Scientist: The target is a VOC domain-containing protein from Sordariomycetes: MSSFAIVKDIDHLVLTCHDVQATIAWYTKYLGMKHEPFGPESSPRHALKFGTHKINLHQRGNEFEPKARTALPGTTDLCFILEEGTDLQELITEFEKEGIKVLEGGGVVARTGAMGGIKSIYVRDPDGNLIELSYYTS

The starting design is a 92-residue minibinder: MLKELLGKKVEIKPAPEYDDAYIVKIAGKWYLAFLQKDKEGRLFYYLQGFIELDGKIRPIIATILASDLQKVKVTSKDFGEEIELKVDKIVL

This is the structural model for those sequences.
């Protein structure tokens, strides 16, 4: 039995932002993503690139159409896989020094990812989106 | 420095899309602040964002006790400062 279509990969996501510039600054500063402007100058658009993926950014109140039915800041829960060799305890320390609260009691927690077990920390971005930063344990 | 913000207008108003958020105007820019609870059970609104002072963009954190919406505590690690701003306008 076959599906009508077979999905190969996720290409990109969309985040709706209270302030697109604040989102750009946050993700570039803390998560090493690269800002990519695109689209016509009369209606400039913004993306954040990482690995083989991107996140398109919509300014709340001036979103590109069509958009998600409930496209609001703070409604997204994302898990990013960190570069190998990342030390989560050091990462906790660096976020806390910046005044960014690490959730789940400020610690590393065990979770299940798409390919097995992961270790994670949680923070919130400027819009209150839940951001899980993880590596696979094997 | 954060002390440049003293005496400047600060506004707070509900973010109507949410049951538990305010938008807070600091130095001409609006920030989204969500309700949180500390370990002692005290409710406060929390925002993180960036502010431009002296031509440089710096991260900031701000908190507002739910019991006292007339005061905004702003922290910046880059400036090594913490200040308390008086709210000039609350739109309810």

Where do they meet?

Colleague: The binder lays its strands across a target helix carrying Ala22, Ala25 and Trp26, and across the loops around target His18, Gly99 and Pro126. Binder loops reach target Arg60 and Pro73 on one side and Glu98 on the other. Every structure and effect here comes from computational prediction, and none is measured.

Scientist: With that design as the template, what does Tyr18Phe do?

Colleague: It is predicted to diminish binding. Binder Tyr18, in a loop, rests against target Pro73 and hydrogen-bonds to its backbone. The variant cannot be placed reliably, but phenylalanine lacks only the hydroxyl, which suggests that this bond matters.

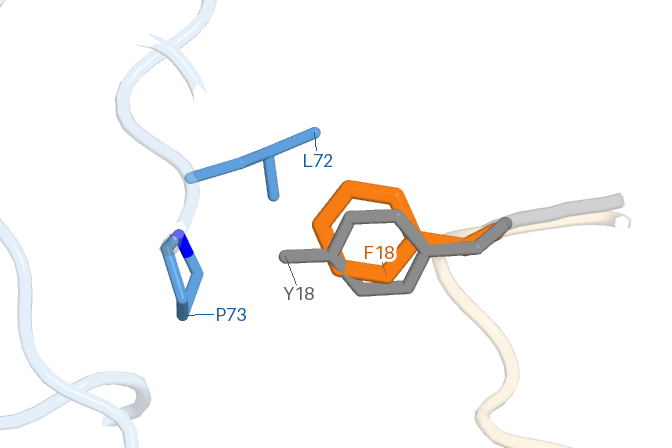
Tyr18Phe is shown near target Leu72 and Pro73, with the old side chain gray, the new one orange and target residues blue. Throughout, dashed lines are the polar contacts of just the one model drawn; the text follows the consensus of the predictions, so the two can differ.

Scientist: What about Glu17Ile/Ile61Tyr?

Colleague: That is a predicted loss. In the template, loop residue Glu17 forms a salt bridge with target Arg60 and touches Leu72, while Ile61 on strand 5 meets target Gly99. Losing the charge or crowding the glycine could be responsible, but there is no dependable structure to consult.

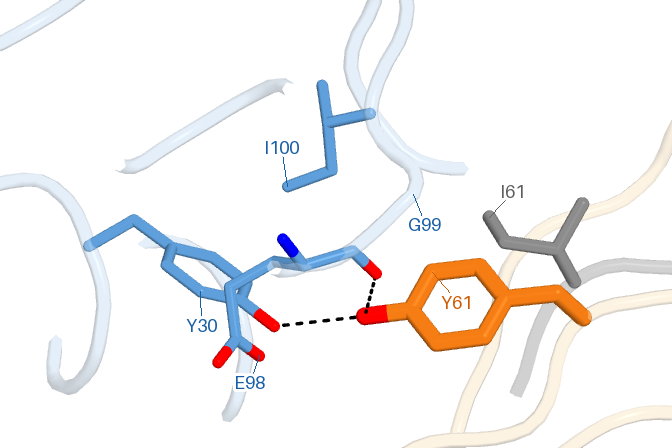
Ile61Tyr is shown with target Tyr30, Glu98, Gly99 and Ile100.

Scientist: And Gln36Arg/Lys77Arg?

Colleague: Predicted binding is about unchanged. In a binder loop, Arg77 keeps the lysine's contacts with target Lys97 and Glu98, adding a hydrogen bond to the former's backbone and a salt bridge to the latter. However, Lys97 is also positive, and Arg36 on strand 3 lands near target Arg124, so repulsion may cancel the benefit.

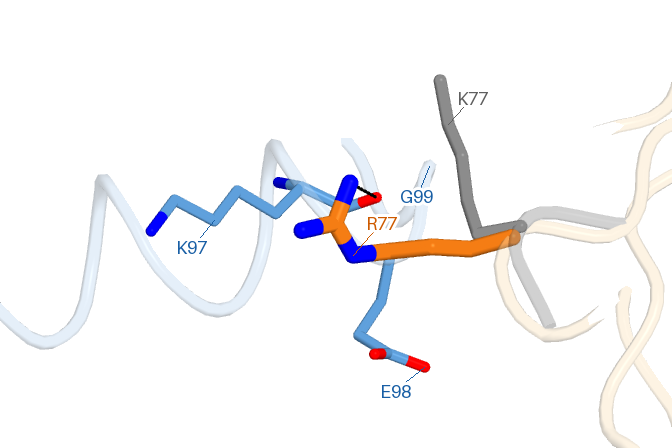
Lys77Arg is shown with target Lys97, Glu98 and Gly99.

Scientist: How does Glu17Gln/Trp30Gln/Lys37Trp fare?

Colleague: It gives a predicted loss, with no trustworthy placement. Glutamine at 17 lacks the charge that pairs with target Arg60. On the template's strand 3, Trp30 bonds through its backbone to target His18, and Lys37 only grazes target Lys101. Any of these swaps could contribute.

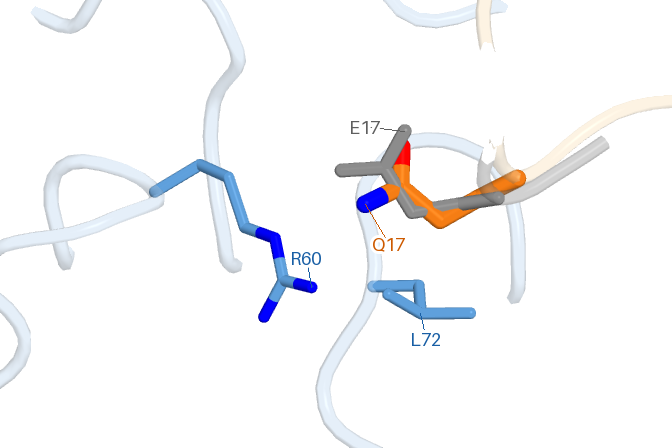
Glu17Gln appears beside target Arg60 and Leu72.

Scientist: What happens with Glu17Asp/Lys77Ser?

Colleague: The pair is predicted to boost binding and becomes the template. Asp17 keeps the salt bridge to target Arg60 and the contact with Leu72 on a shorter side chain. Ser77 leaves target Lys97 and hydrogen-bonds to Glu98, and binder Asp78 no longer sits close to that like-charged glutamate. Less repulsion may help, though neither swap can be credited alone.

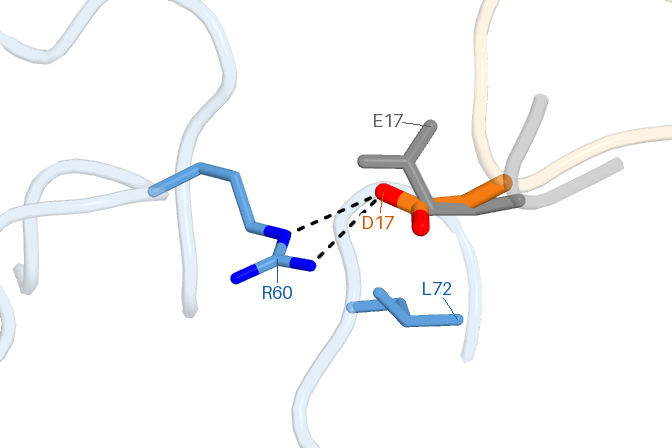
Glu17Asp appears beside target Arg60 and Leu72.

Scientist: What about Phe50Met/Ile61Val/Ser77Thr?

Colleague: This variant is predicted to diminish binding. Phe50, on strand 4, covers target Ala22, Ala25, Trp26 and Lys29, whereas methionine reaches only the alanines. Val61 keeps target Gly99 but loses Ile100, and Thr77 keeps the hydrogen bond to target Glu98 without the packing. The thinner contact seems to outweigh a new salt bridge from binder Asp78 to target Lys29.

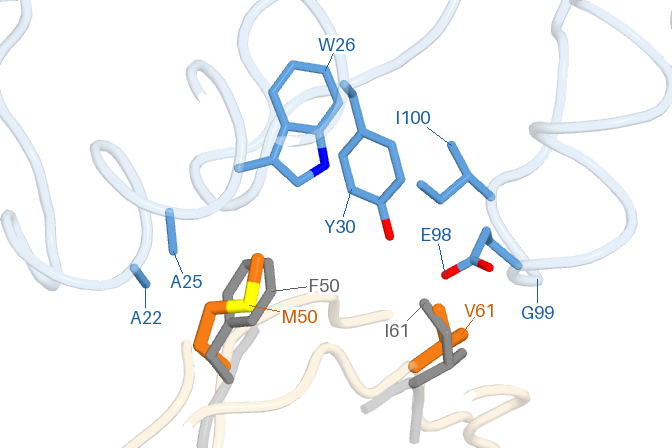
Phe50Met and Ile61Val are shown with target residues including Ala22, Ala25, Trp26, Gly99 and Ile100.

Scientist: And Gln48Thr?

Colleague: A large predicted loss follows. From strand 4, Gln48 hydrogen-bonds to target Trp26 and the backbone of Arg124 and Asp125, while lying against Asp125 and Pro126. The variant has no reliable pose, and threonine is probably too short to bridge those partners.

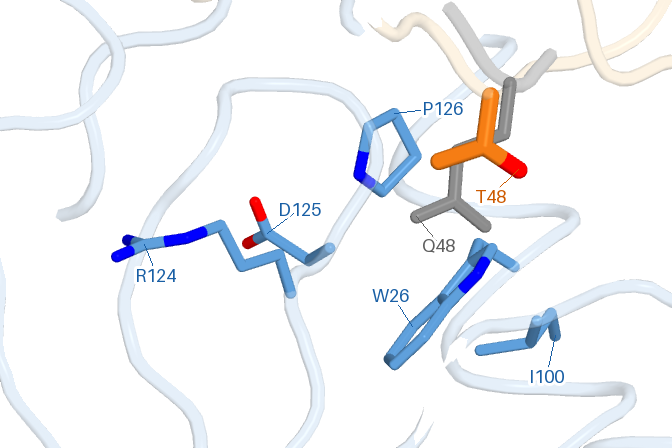
Gln48Thr is shown among target Trp26, Ile100, Arg124, Asp125 and Pro126.

Scientist: What does Asp17Asn/Phe50Ile do?

Colleague: It is predicted to diminish binding. Asn17 still touches target Leu72 but loses the salt bridge to Arg60. Ile50 meets target Gln21 and Ala22, giving up Ala25, Trp26 and Lys29. Binder Gln48 also loses its packing against target Asp125, while binder Asp78 pairs with Lys29. Either the missing charge or the missing ring could explain the result.

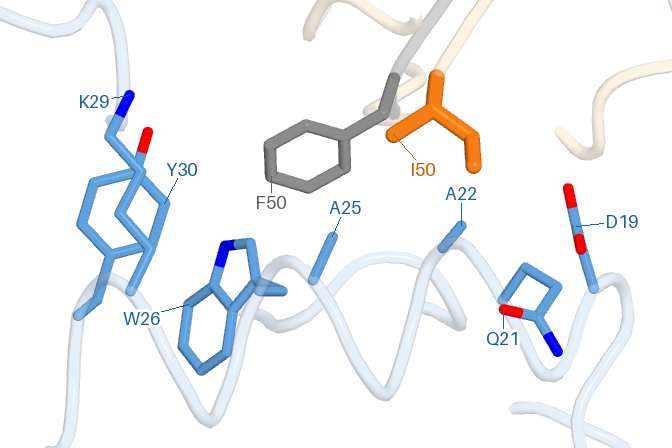
Phe50Ile is shown with target residues including Gln21, Ala22, Ala25, Trp26 and Lys29.

Scientist: How about Phe34Arg?

Colleague: The predicted loss is large. Phe34, on strand 3, lies against the target loop at Asp127 and Gly128. Arginine might seem a partner for that aspartate, but no convincing complex emerges. The loop may suit a flat ring better than a flexible charge that is costly to bury.

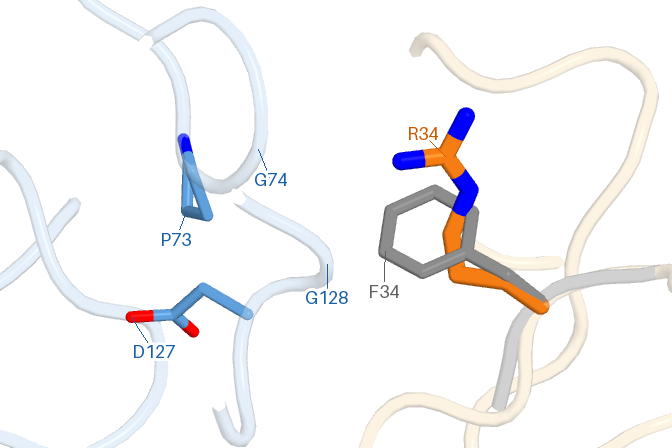
Phe34Arg is laid onto the earlier design's pose, near target Pro73, Gly74, Asp127 and Gly128.

Scientist: And Trp30Glu?

Colleague: That brings a large predicted gain and is carried forward. The backbone hydrogen bond from position 30 to target His18 disappears, and Glu30 only brushes His18 and Asp19, while binder Ile23 now settles against His18. Removing the bulky indole may let the surfaces fit better, but the contacts do not explain so large an effect.

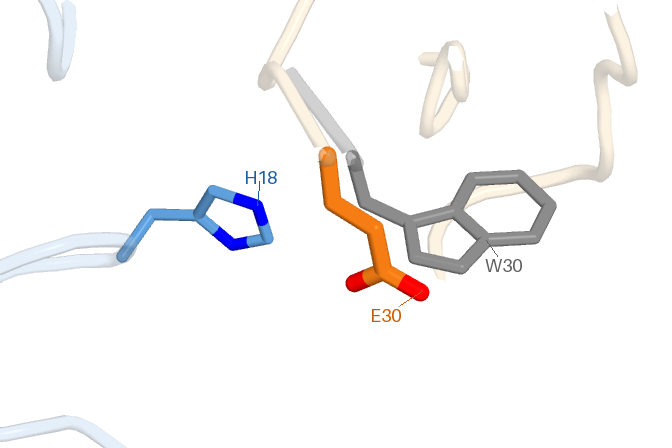
Trp30Glu appears beside target His18.

Scientist: What does Ile57Phe do?

Colleague: It is predicted to boost binding and joins the template. Ile57, on strand 5, has no consistent contact with the target, whereas phenylalanine reaches target Gln21 and Ala25. The larger side chain probably extends the nonpolar cover that binder Phe50 gives this helix.

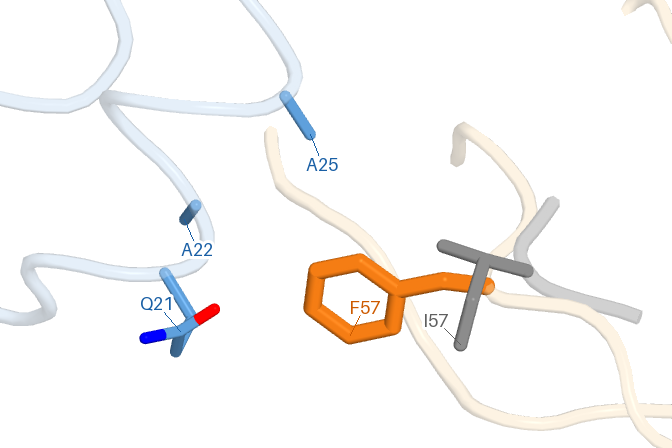
Ile57Phe is shown with target Gln21, Ala22 and Ala25.

Scientist: What about Phe50Pro?

Colleague: It is predicted to diminish binding sharply, and the binder's position becomes uncertain. Proline is unlikely to replace the aromatic ring's coverage of target Ala22, Ala25, Trp26 and Lys29. It also lacks a backbone amide hydrogen and may distort strand 4.

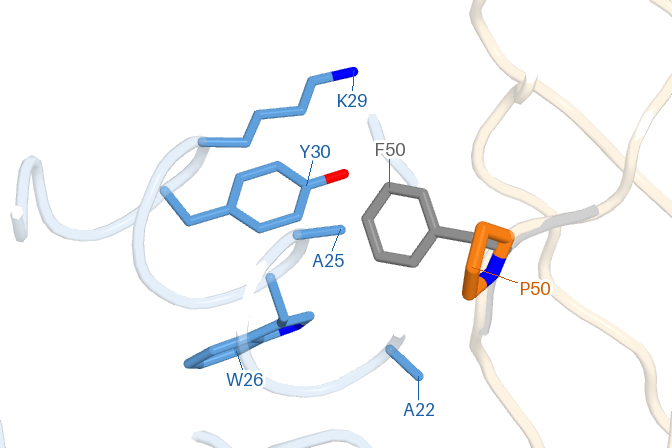
Phe50Pro is shown with target Ala22, Ala25, Trp26, Lys29 and Tyr30.

Scientist: How does Gln48Leu fare?

Colleague: It shows a large predicted loss. Leucine fits against target Trp26, Ile100 and Pro126, and binder Ser77 gains packing against target Glu98, but the hydrogen bonds to Trp26 and the Arg124 backbone are gone. Together with the threonine variant, this suggests that position 48 needs both reach and hydrogen bonding.

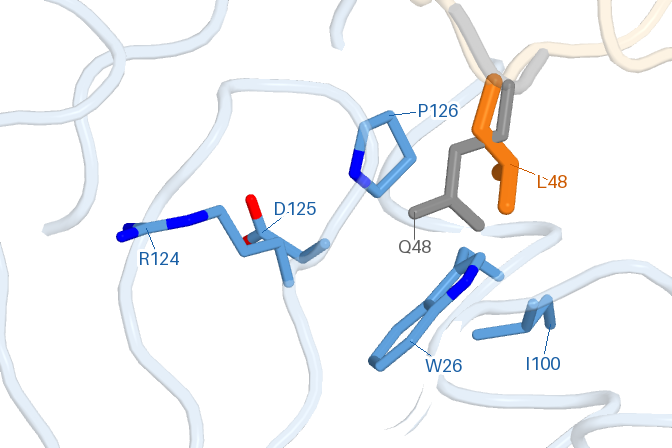
Gln48Leu is shown among target Trp26, Ile100, Arg124, Asp125 and Pro126.

Scientist: And Lys37Glu?

Colleague: Predicted binding holds level, so the template keeps Lys37. Either side chain only skims target Lys101, probably too loosely for the charge reversal to matter.

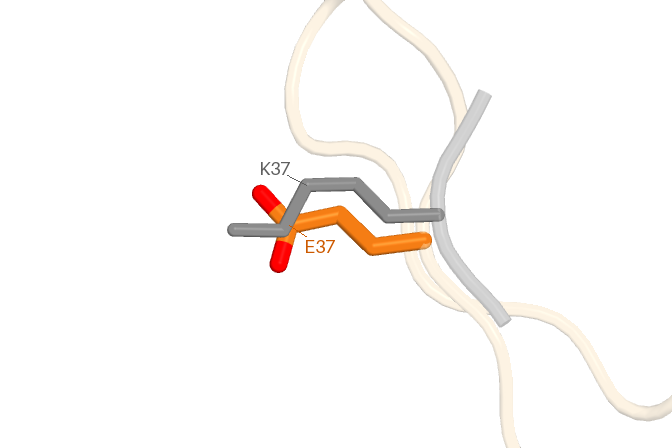
Lys37Glu is shown with no target residue close enough to draw.

Scientist: What happens with Leu32His/Gln36Glu/Phe44Tyr?

Colleague: It yields a predicted gain and becomes the template. On strand 3, His32 keeps leucine's packing against target His18 and adds a hydrogen bond, while Glu36 turns a glancing contact with target Lys101 into a salt bridge. Tyr44, on strand 4, just reaches Lys101, where phenylalanine has no steady contact.

Elsewhere, binder Tyr18 gains a hydrogen bond to target His18 and contact with Leu72, binder Phe57 adds target Ala22, and binder Phe34 loses target Gly128. The new polar pairs plausibly help, but their shares cannot be separated.

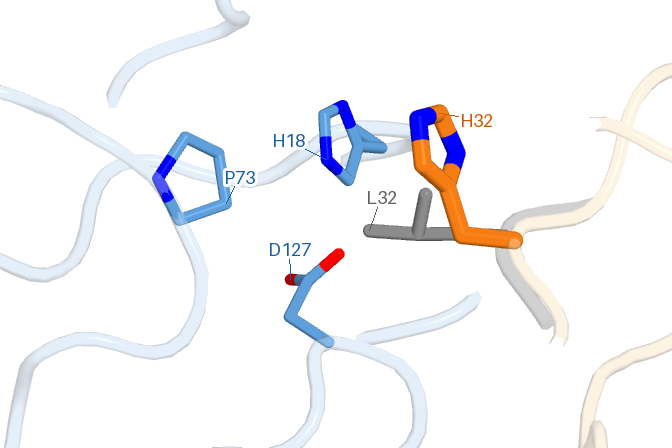
Leu32His is shown with target His18, Pro73 and Asp127.

Scientist: What does Lys29Thr do?

Colleague: It is predicted to diminish binding. Lys29, on the binder's strand 3, forms a salt bridge with target Asp19. The short, neutral threonine makes no lasting contact, so losing that pair is the likely cause.

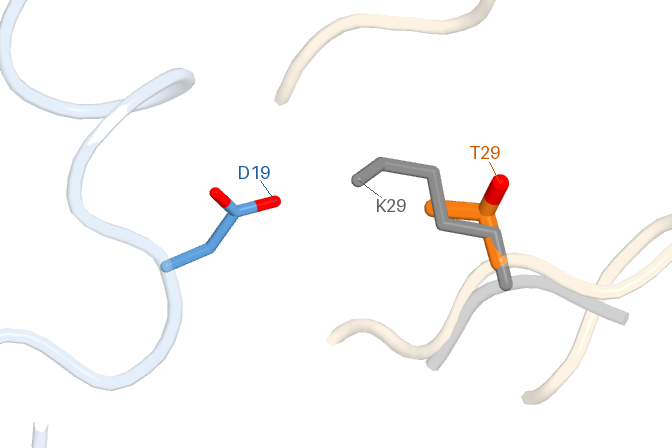
Lys29Thr appears beside target Asp19.

Scientist: What about Tyr18Phe on the present template?

Colleague: Here the predicted loss is large. Tyr18 hydrogen-bonds to target His18 and the Pro73 backbone and touches Leu72. Phenylalanine makes neither bond and rests against target His18 and Gly74. Binder Asp17 also loses Leu72, although binder Phe34 regains target Gly128. The hydroxyl now does more than in the starting design, which may explain the greater cost.

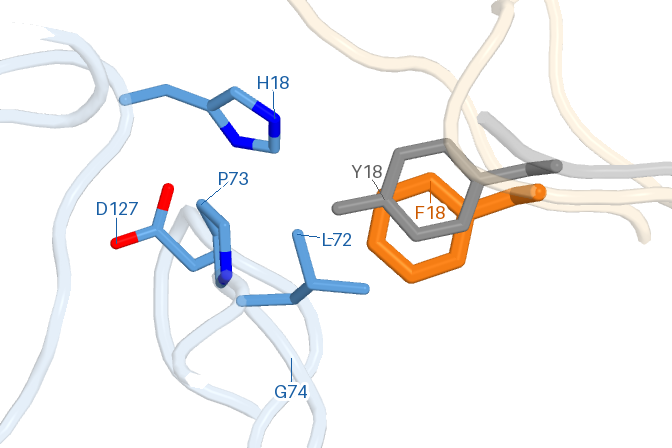
Tyr18Phe is shown with target His18, Leu72, Pro73, Gly74 and Asp127.

Scientist: And Asp17Trp/Tyr46Gln?

Colleague: The result is a predicted loss. Trp17 lies against target His18 and Leu72 but forfeits the salt bridge to Arg60. Gln46, on strand 4, preserves tyrosine's hydrogen bond to the target Gly99 backbone. Binder Gln48 trades packing against target Trp26 and Asp125 for Ile100, while binder Phe34 and Glu36 gain some contact. The lost charge is a plausible cause, but it is not isolated.

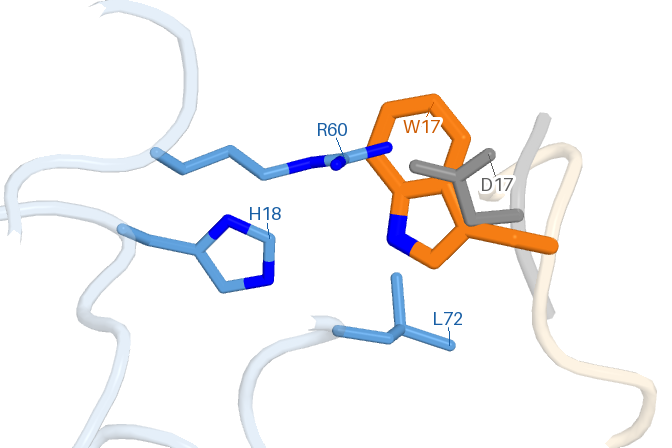
Asp17Trp is shown with target His18, Arg60 and Leu72.

Scientist: Which design is best overall?

Colleague: The one carrying Glu17Asp/Trp30Glu/Leu32His/Gln36Glu/Phe44Tyr/Ile57Phe/Lys77Ser, a large predicted gain over the start with a confidently modelled interface: MLKELLGKKVEIKPAPDYDDAYIVKIAGKEYHAFLEKDKEGRLYYYLQGFIELDGKFRPIIATILASDLQKVKVTSSDFGEEIELKVDKIVL

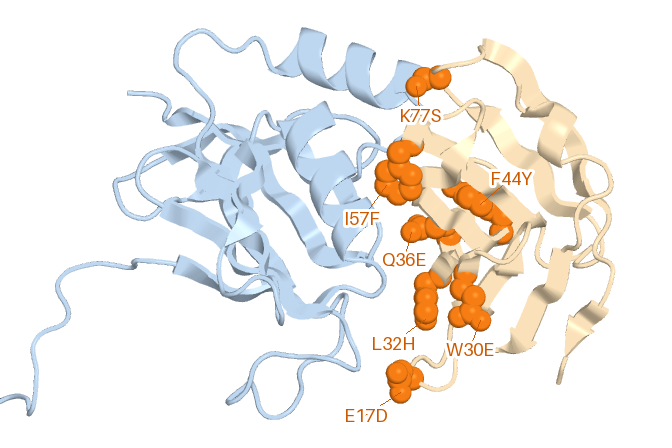
The whole final complex is shown with the target pale blue, the binder pale orange and side chains that differ from the start as orange spheres.

Scientist: So what does this target want from a binder?

Colleague: The predictions favor glutamine at binder position 48, bridging target Trp26 and the Arg124 backbone, and tyrosine at 18, bonding to target His18 and Pro73. They also favor phenylalanines at 50 and 57 over the helix's alanines, and another at 34 against the loop at target Asp127.

Around these, they prefer complementary charges, most clearly lysine at 29 for target Asp19. Acids at 17 and 36 appear to suit target Arg60 and Lys101, as histidine at 32 suits His18 and serine at 77 suits Glu98, though that evidence comes from combined swaps. At 30, glutamate is much preferred to tryptophan despite making little contact.

The changes to avoid, by these predictions, are removing the hydroxyl at 18, putting a short or nonpolar side chain at 48, placing arginine at 34 or proline at 50, and giving up the salt bridges from 29 and probably 17.